# Editing a nanobody against a Lutibacter DUF1573 protein

The target is a DUF1573 domain-containing protein from Lutibacter: MKKNILFLLAIAFCTLSYSQNNQGILSFESETIDYGNIEQNADGNRYFVLTNTGNQPIIIEKIKSSCGCTVVSKPDKPILPNKTAKIKVNYATNRIGGFSKMITVYSNASEARKVVRIKGIVNSSKKNIASTTIK

The starting nanobody, numbered sequentially along its chain, is: QVQLQESGGGLVQAGGSLRLSCTYSGQTSGIFFMGWFRQAPGKERETVATIDLKDGSAQYADAVKGRFTISRDNAKDTVYLEMNSLKPEDTAVYYCASFTRSSSGRVTINWGQGTQVTVSS

Predicted starting complex, target first:
Amino acid sequence: MKKNILFLLAIAFCTLSYSQNNQGILSFESETIDYGNIEQNADGNRYFVLTNTGNQPIIIEKIKSSCGCTVVSKPDKPILPNKTAKIKVNYATNRIGGFSKMITVYSNASEARKVVRIKGIVNSSKKNIASTTIK
Amino acid sequence: QVQLQESGGGLVQAGGSLRLSCTYSGQTSGIFFMGWFRQAPGKERETVATIDLKDGSAQYADAVKGRFTISRDNAKDTVYLEMNSLKPEDTAVYYCASFTRSSSGRVTINWGQGTQVTVSS
Repeated sequence: MKKNILFLLAIAFCTLSYSQNNQGILSFESETIDYGNIEQNADGNRYFVLTNTGNQPIIIEKIKSSCGCTVVSKPDKPILPNKTAKIKVNYATNRIGGFSKMITVYSNASEARKVVRIKGIVNSSKKNIASTTIK
Repeated sequence: QVQLQESGGGLVQAGGSLRLSCTYSGQTSGIFFMGWFRQAPGKERETVATIDLKDGSAQYADAVKGRFTISRDNAKDTVYLEMNSLKPEDTAVYYCASFTRSSSGRVTINWGQGTQVTVSS
């Protein structure tokens, strides 16, 4: 009696464990891109570099960003296991001052909603503001 | 509730060719990508090829590029893997998978039961 129940439970446990191990894993080279101190109207383009370190293909479903930050390009094909992809973002560097913006990446990966960030300080192009607020 | 039926596996000598087929049925609305994957004994499942069902564009693992071709026939709800210049290293169970987008936008992967491919030297 107890041996048969234990055997059936072991079979069920093995099947559940197998299905739990198959997933895509998004690994960002950096989860924050710091622009540092840049001049007004400097190049606002940056790349998030990501690798699929899981064993299933990853599809980027959508990417949402805050005002002032634009997703210029994203992968529209599956990111295969052990392959790297890039998300190109642009910050509007005509906006003087410090910034910190969130970018939310939605996918079928293990962390379905991944938040990454950009930050930096845009100084006036007149140069007399090189010491402008670092906050 | 996507159902995948693989066929076309078998035993073949090195240098030979096989064509795998995967027919999908059931709740197939929302399928937008499909792919072939393989798992050799004692190894992790690896991606072989994927295909976009709308525009037919394909991606390949480096190990099979130039030897394998993935294609689709949307009228027959079927995806194919043409395997040429087969090597013993290609020996594995080959799985078909479908990529389904729900009405909420969430993506799930459905797997077939697999078909054995054995390449003898």

Every structure and binding outcome here is a computed prediction, and nothing has been measured.

## CDR2 and CDR3 along the target's P78 and E61

The first mutant, T50A/R106N, comes out behind the starting design in the prediction. Originally, T50 in CDR2 grazes the target's P78 and L80, while R106 in CDR3 just reaches its E61. The mutant cannot be placed reliably on the target, and such light contacts do not explain why. The starting design remains the incumbent, the best so far and the basis for the next mutant.

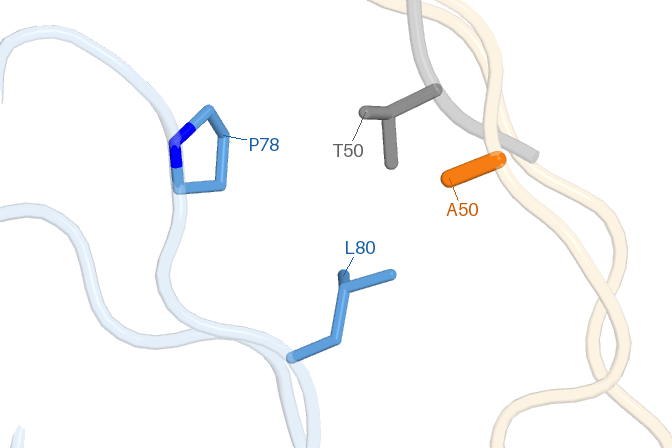
T50A, with the old side chain in gray, the new one in orange and the target's P78 and L80 in blue. Each close-up shows one of several predicted models, with close polar atoms joined by dashes; the text goes by what most predictions agree on, which may be fewer bonds.

Q59I/G105E is predicted to be harmless but no improvement, so the incumbent stays. Isoleucine at CDR2 position 59 still rests against the target's K77, though it cannot make glutamine's hydrogen bond to the backbone of target P78. The new glutamate in CDR3 only brushes the target's E61 and K62.

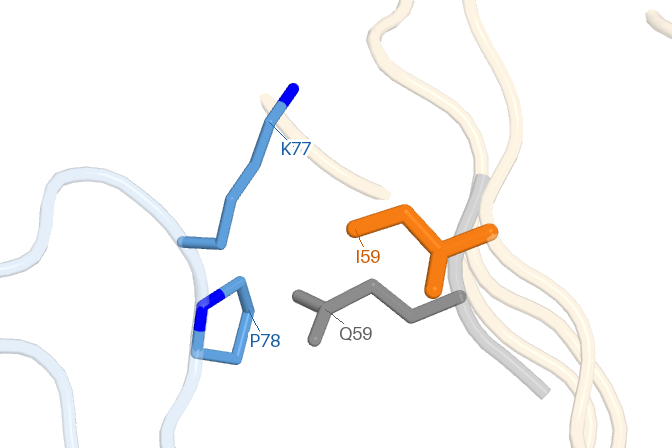
Q59I beside the target's K77 and P78.

For D52G/Q59R/R106N, the predicted effect is negative, and the edits are dropped. In the incumbent, D52 has no consistent partner, R106 skims target E61, and Q59 lies against target K77. The mutant has no dependable placement. Removing an acid and adding an arginine near that lysine may be unfavorable, but R106N, shared with the first mutant, could also be responsible.

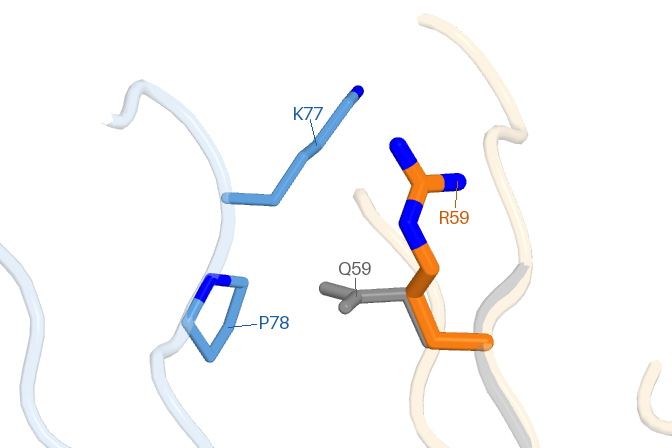
Q59R laid onto the earlier design's pose, with the target's K77 and P78.

D52E/V107N comes out level in the prediction and is not kept. Position 52 still makes no lasting contact. In CDR3, V107 had leaned on the target's E61 and N108, with a backbone hydrogen bond to E61. Asparagine keeps the N108 contact but bonds to the backbone of target S107 instead. The nanobody shifts, bringing its T47 to target P78, its Q59 to target D76 and its D62 into a salt bridge with target K77. The new contacts may roughly offset the lost ones.

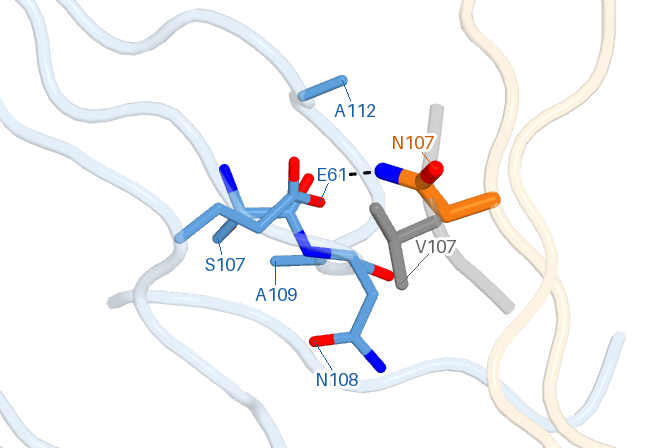
V107N, with the old binder laid onto the new pose, near the target's E61, S107 and N108.

## CDR3 and the target's stretch from N55 to E61

G105A/V107A is a predicted gain and becomes the incumbent. Position 105 gives up its faint contact with target E61. The smaller A107 keeps its backbone bond and packing with E61, and meets the target's I59 in place of N108. The pose moves too, setting the nanobody's F32 and F99 against target P78, though its R101 approaches the like-charged target K74. Added hydrophobic packing may explain the gain, which cannot be assigned to either edit alone.

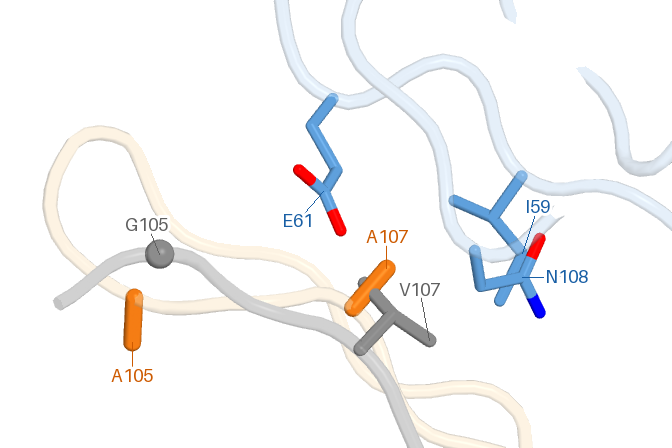
V107A and G105A with the target's I59, E61 and N108.

A107V/I109D is predicted to strengthen binding greatly, and both edits carry forward. The restored valine keeps alanine's contacts with target I59 and E61. At position 109, isoleucine had sat against target P57, whereas aspartate only grazes target Q56.

As the pose shifts again, the nanobody's F32 and F99 leave target P78 and its T47 leaves target L80. In exchange, framework R45 meets target N22, and both R45 and T47 form backbone-mediated hydrogen bonds with target N55. Since valine merely returns to the starting sequence, I109D is the likelier cause, perhaps because releasing a hydrophobic contact lets the framework settle differently.

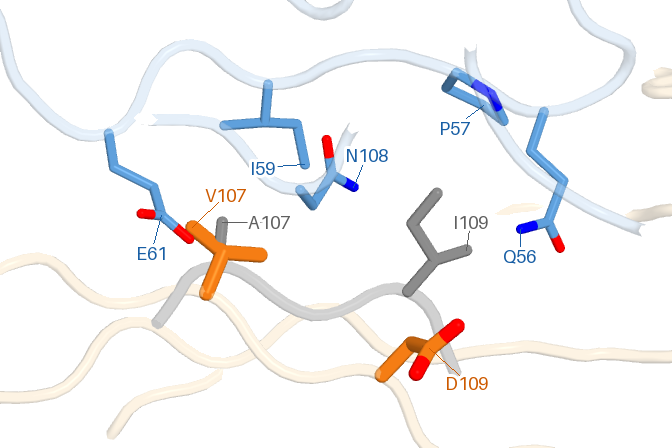
A107V and I109D with the target's Q56, P57, I59, E61 and N108.

G30S/A105G makes little predicted difference, and the incumbent stands. CDR1 position 30 has no regular contact as glycine or serine, and position 105 skims target E61 either way. Both appear peripheral in this pose.

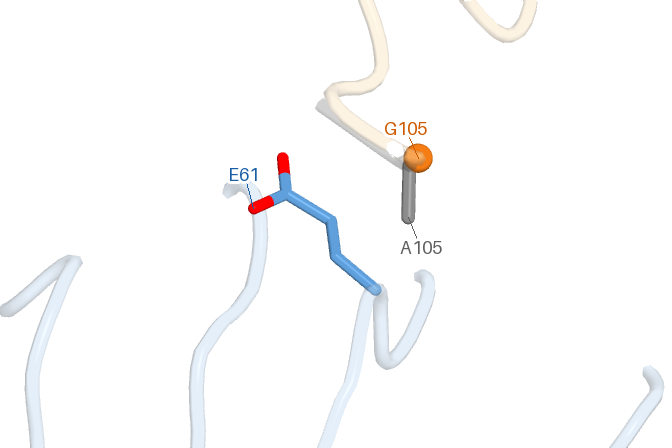
A105G next to the target's E61.

## CDR1 and CDR2 around the target's K77 and P78

F33D/D55E/F99L brings a large predicted loss and is discarded. In the incumbent, F33 in CDR1 lies against target K77 and P78, D55 in CDR2 forms a salt bridge with that lysine, and F99 in CDR3 covers target I59. The mutant yields no trustworthy complex. Removing both aromatic rings plausibly costs nonpolar packing, although the longer acid at 55 may contribute.

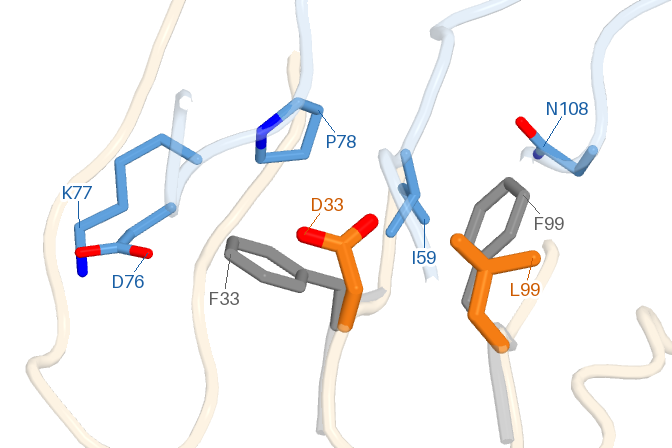
F33D and F99L laid onto the earlier design's pose, near the target's I59, K77 and P78.

F33Y/S57Q comes out far behind in the prediction and is set aside. Tyrosine retains the contact with target P78 but loses K77, while glutamine at CDR2 position 57 preserves serine's hydrogen bond to that lysine. Farther away, the framework's bonds to target N55 disappear, along with T47's contact with target P57. Even modest edits here seem able to disturb how the framework sits.

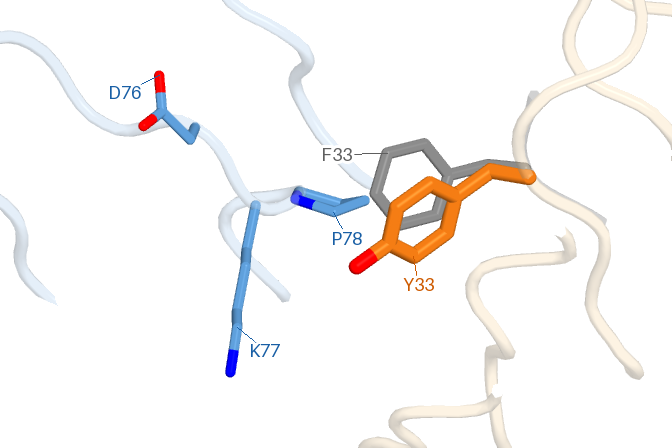
F33Y with the target's D76, K77 and P78.

T50Y/R101G is predicted to be very harmful, leaving the incumbent in place. T50 had nestled against target L80, and R101 in CDR3 had lightly touched target I59, I60 and E61. No reliable pose emerges. Tyrosine may be too bulky for the threonine's space, or glycine may leave CDR3 too flexible.

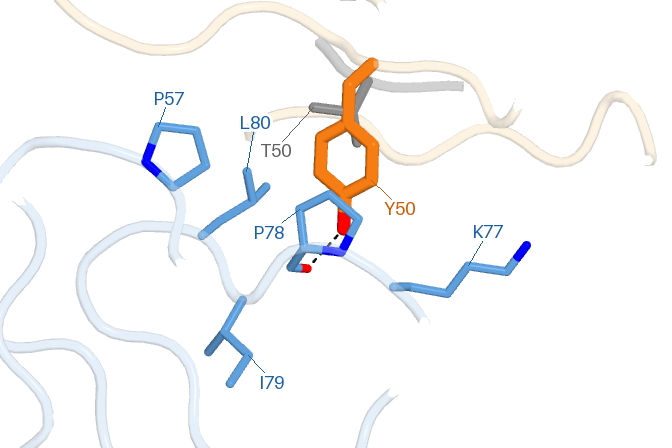
T50Y among the target's P57, K77, P78, I79 and L80.

## CDR3 beside the target's E61

The predicted effect of F33W/R106Y/V107L is strongly negative, and it is not kept. Before the edits, F33 rests on target K77 and P78, R106 brushes target E61, and V107 fits against target I59 and E61. Afterward, the nanobody's placement is uncertain. The larger side chains at 33 and 107 may crowd sites that were already well filled.

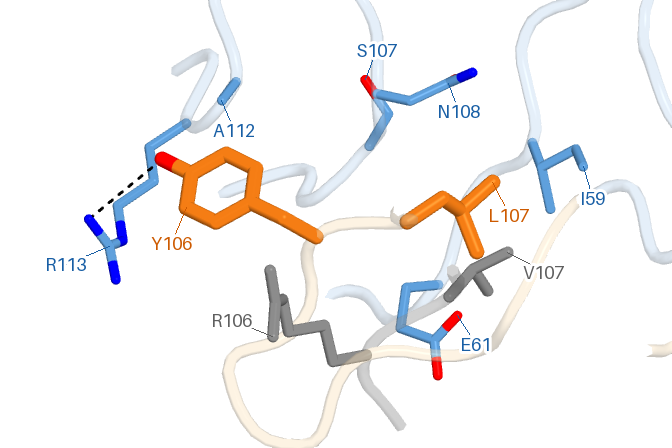
V107L and R106Y near the target's I59, E61 and N108.

F32P/A105G/R106K comes out ahead in the prediction and takes over as incumbent. Proline in CDR1 gives up phenylalanine's contact with target I59, and position 105 still only skims target E61. Lysine, however, lies against E61 where arginine had hardly reached it, and the nanobody's T50 gains a contact with target P57. A positive side chain suits an acidic neighbor, though no salt bridge appears, and proline may stiffen CDR1. Their contributions cannot be separated.

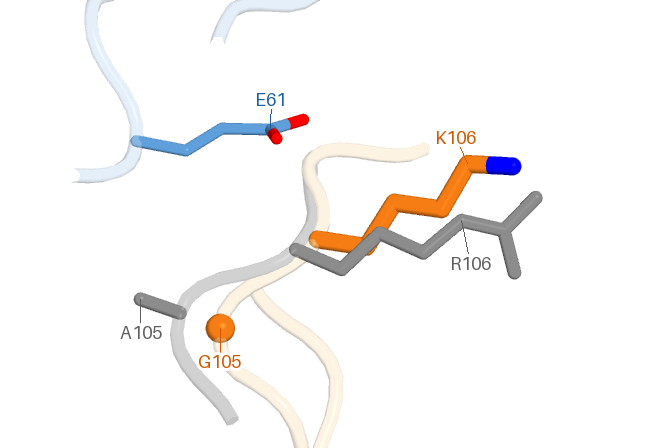
R106K and A105G beside the target's E61.

## CDR2 and CDR3 across the target's P57, I59 and L80

T50A/Q59N is predicted to weaken binding sharply, so the incumbent holds. Both shorter side chains still reach target L80. However, alanine loses threonine's contact with target P57, and asparagine loses glutamine's hydrogen bond to the backbone of target P78. That bond was lost without a net penalty in Q59I/G105E, so either it matters more in this pose or T50A carries much of the cost.

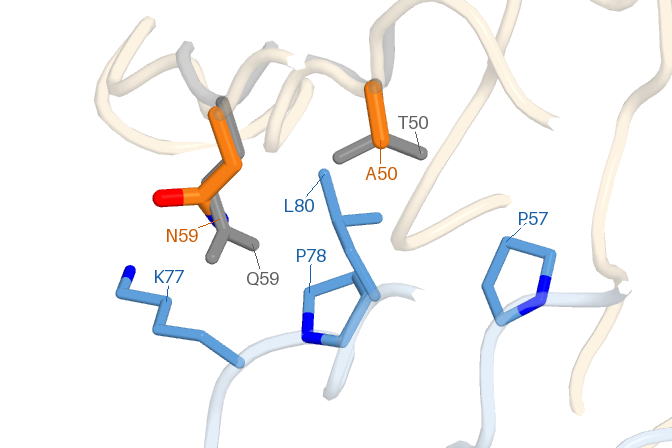
Q59N and T50A with the target's P57, K77, P78 and L80.

With D55N/R101K, the predicted loss is large, and neither edit is kept. Neutralizing the nanobody's D55 removes its salt bridge to target K77, while lysine at 101 keeps arginine's glancing contacts. The nanobody's Q59 now meets K77 and its E44 bonds to target N55, but R45 and T47 lose their bonds to that asparagine, and T47 leaves target P57. The missing salt bridge is a plausible cause, though R101K is not ruled out.

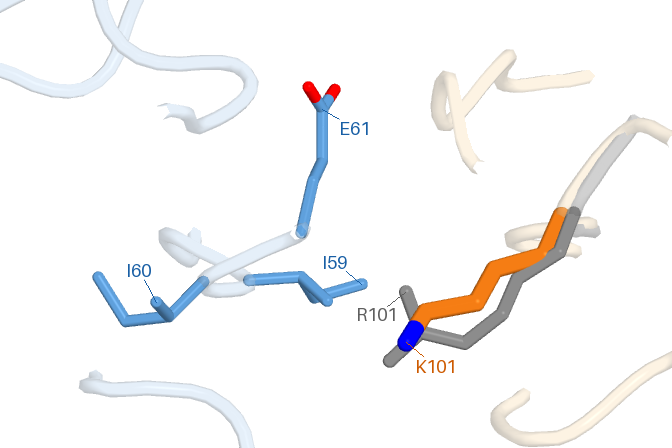
R101K alongside the target's I59, I60 and E61.

F99H/R101M falls far behind the incumbent in the prediction. Phenylalanine had spanned the target's P57 and I59, whereas the smaller, more polar histidine holds only I59. Methionine makes fuller contact with target E61 than arginine did, and framework E44 bonds to target N55. Those additions apparently cannot offset the reduced packing at 99, R45's departure from target N22, and the loss of the R45 and T47 bonds to N55.

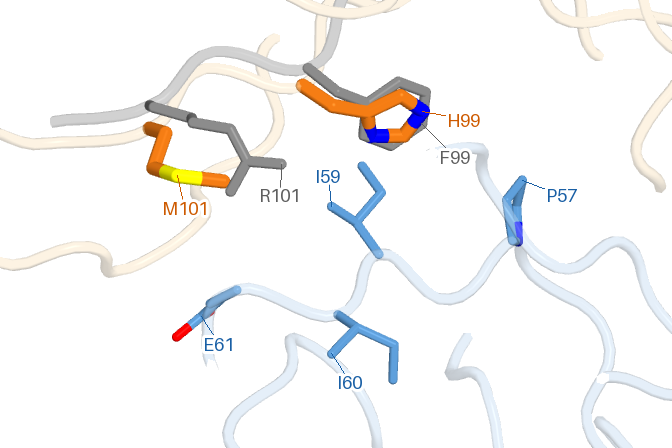
F99H and R101M with the target's P57, I59, I60 and E61.

## What this target wants from a binder

The best design overall differs from the start by F32P/R106K/I109D, with positions 105 and 107 back at their original residues. It comes out far ahead of the start in the prediction, with a confidently modelled interface.

Its sequence is: QVQLQESGGGLVQAGGSLRLSCTYSGQTSGIPFMGWFRQAPGKERETVATIDLKDGSAQYADAVKGRFTISRDNAKDTVYLEMNSLKPEDTAVYYCASFTRSSSGKVTDNWGQGTQVTVSS

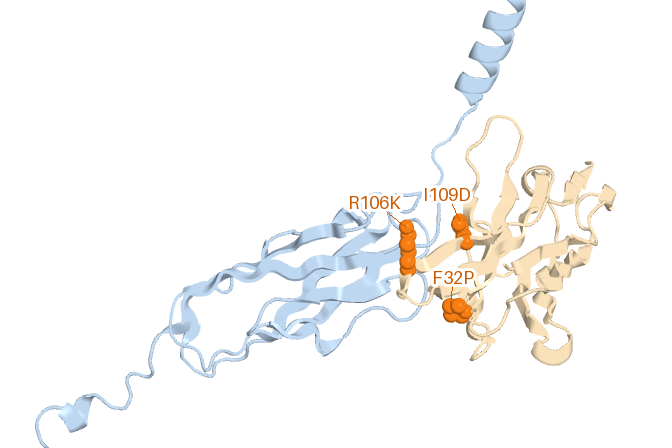
The whole final complex, with the target in pale blue, the binder in pale orange and the side chains that differ from the start as orange spheres.

The predictions favor a binder that covers the target's nonpolar P57, I59, P78 and L80, using phenylalanines at 33, 37 and 99 and a compact threonine at 50. Around that patch, they favor acids facing the target's lysines: binder D52 and D55 at K77, supported by a hydrogen bond from S57, and binder D62 at K83. Binder Q59 reaches the backbone of target P78.

In CDR3, the favored combination is a modestly sized nonpolar residue at 107 with a backbone bond to target E61, a lysine beside it at 106, and aspartate at 109. The framework also appears to matter, since the bonds from R45 and T47 to target N55 arrive with a large predicted gain and vanish in several large predicted losses.

The predictions disfavor mutants that replace F33 or F99, shrink or enlarge T50, or alter D55 or R101. All of those edits came in combination with others, so they mark positions to treat with caution, with no individual penalty established.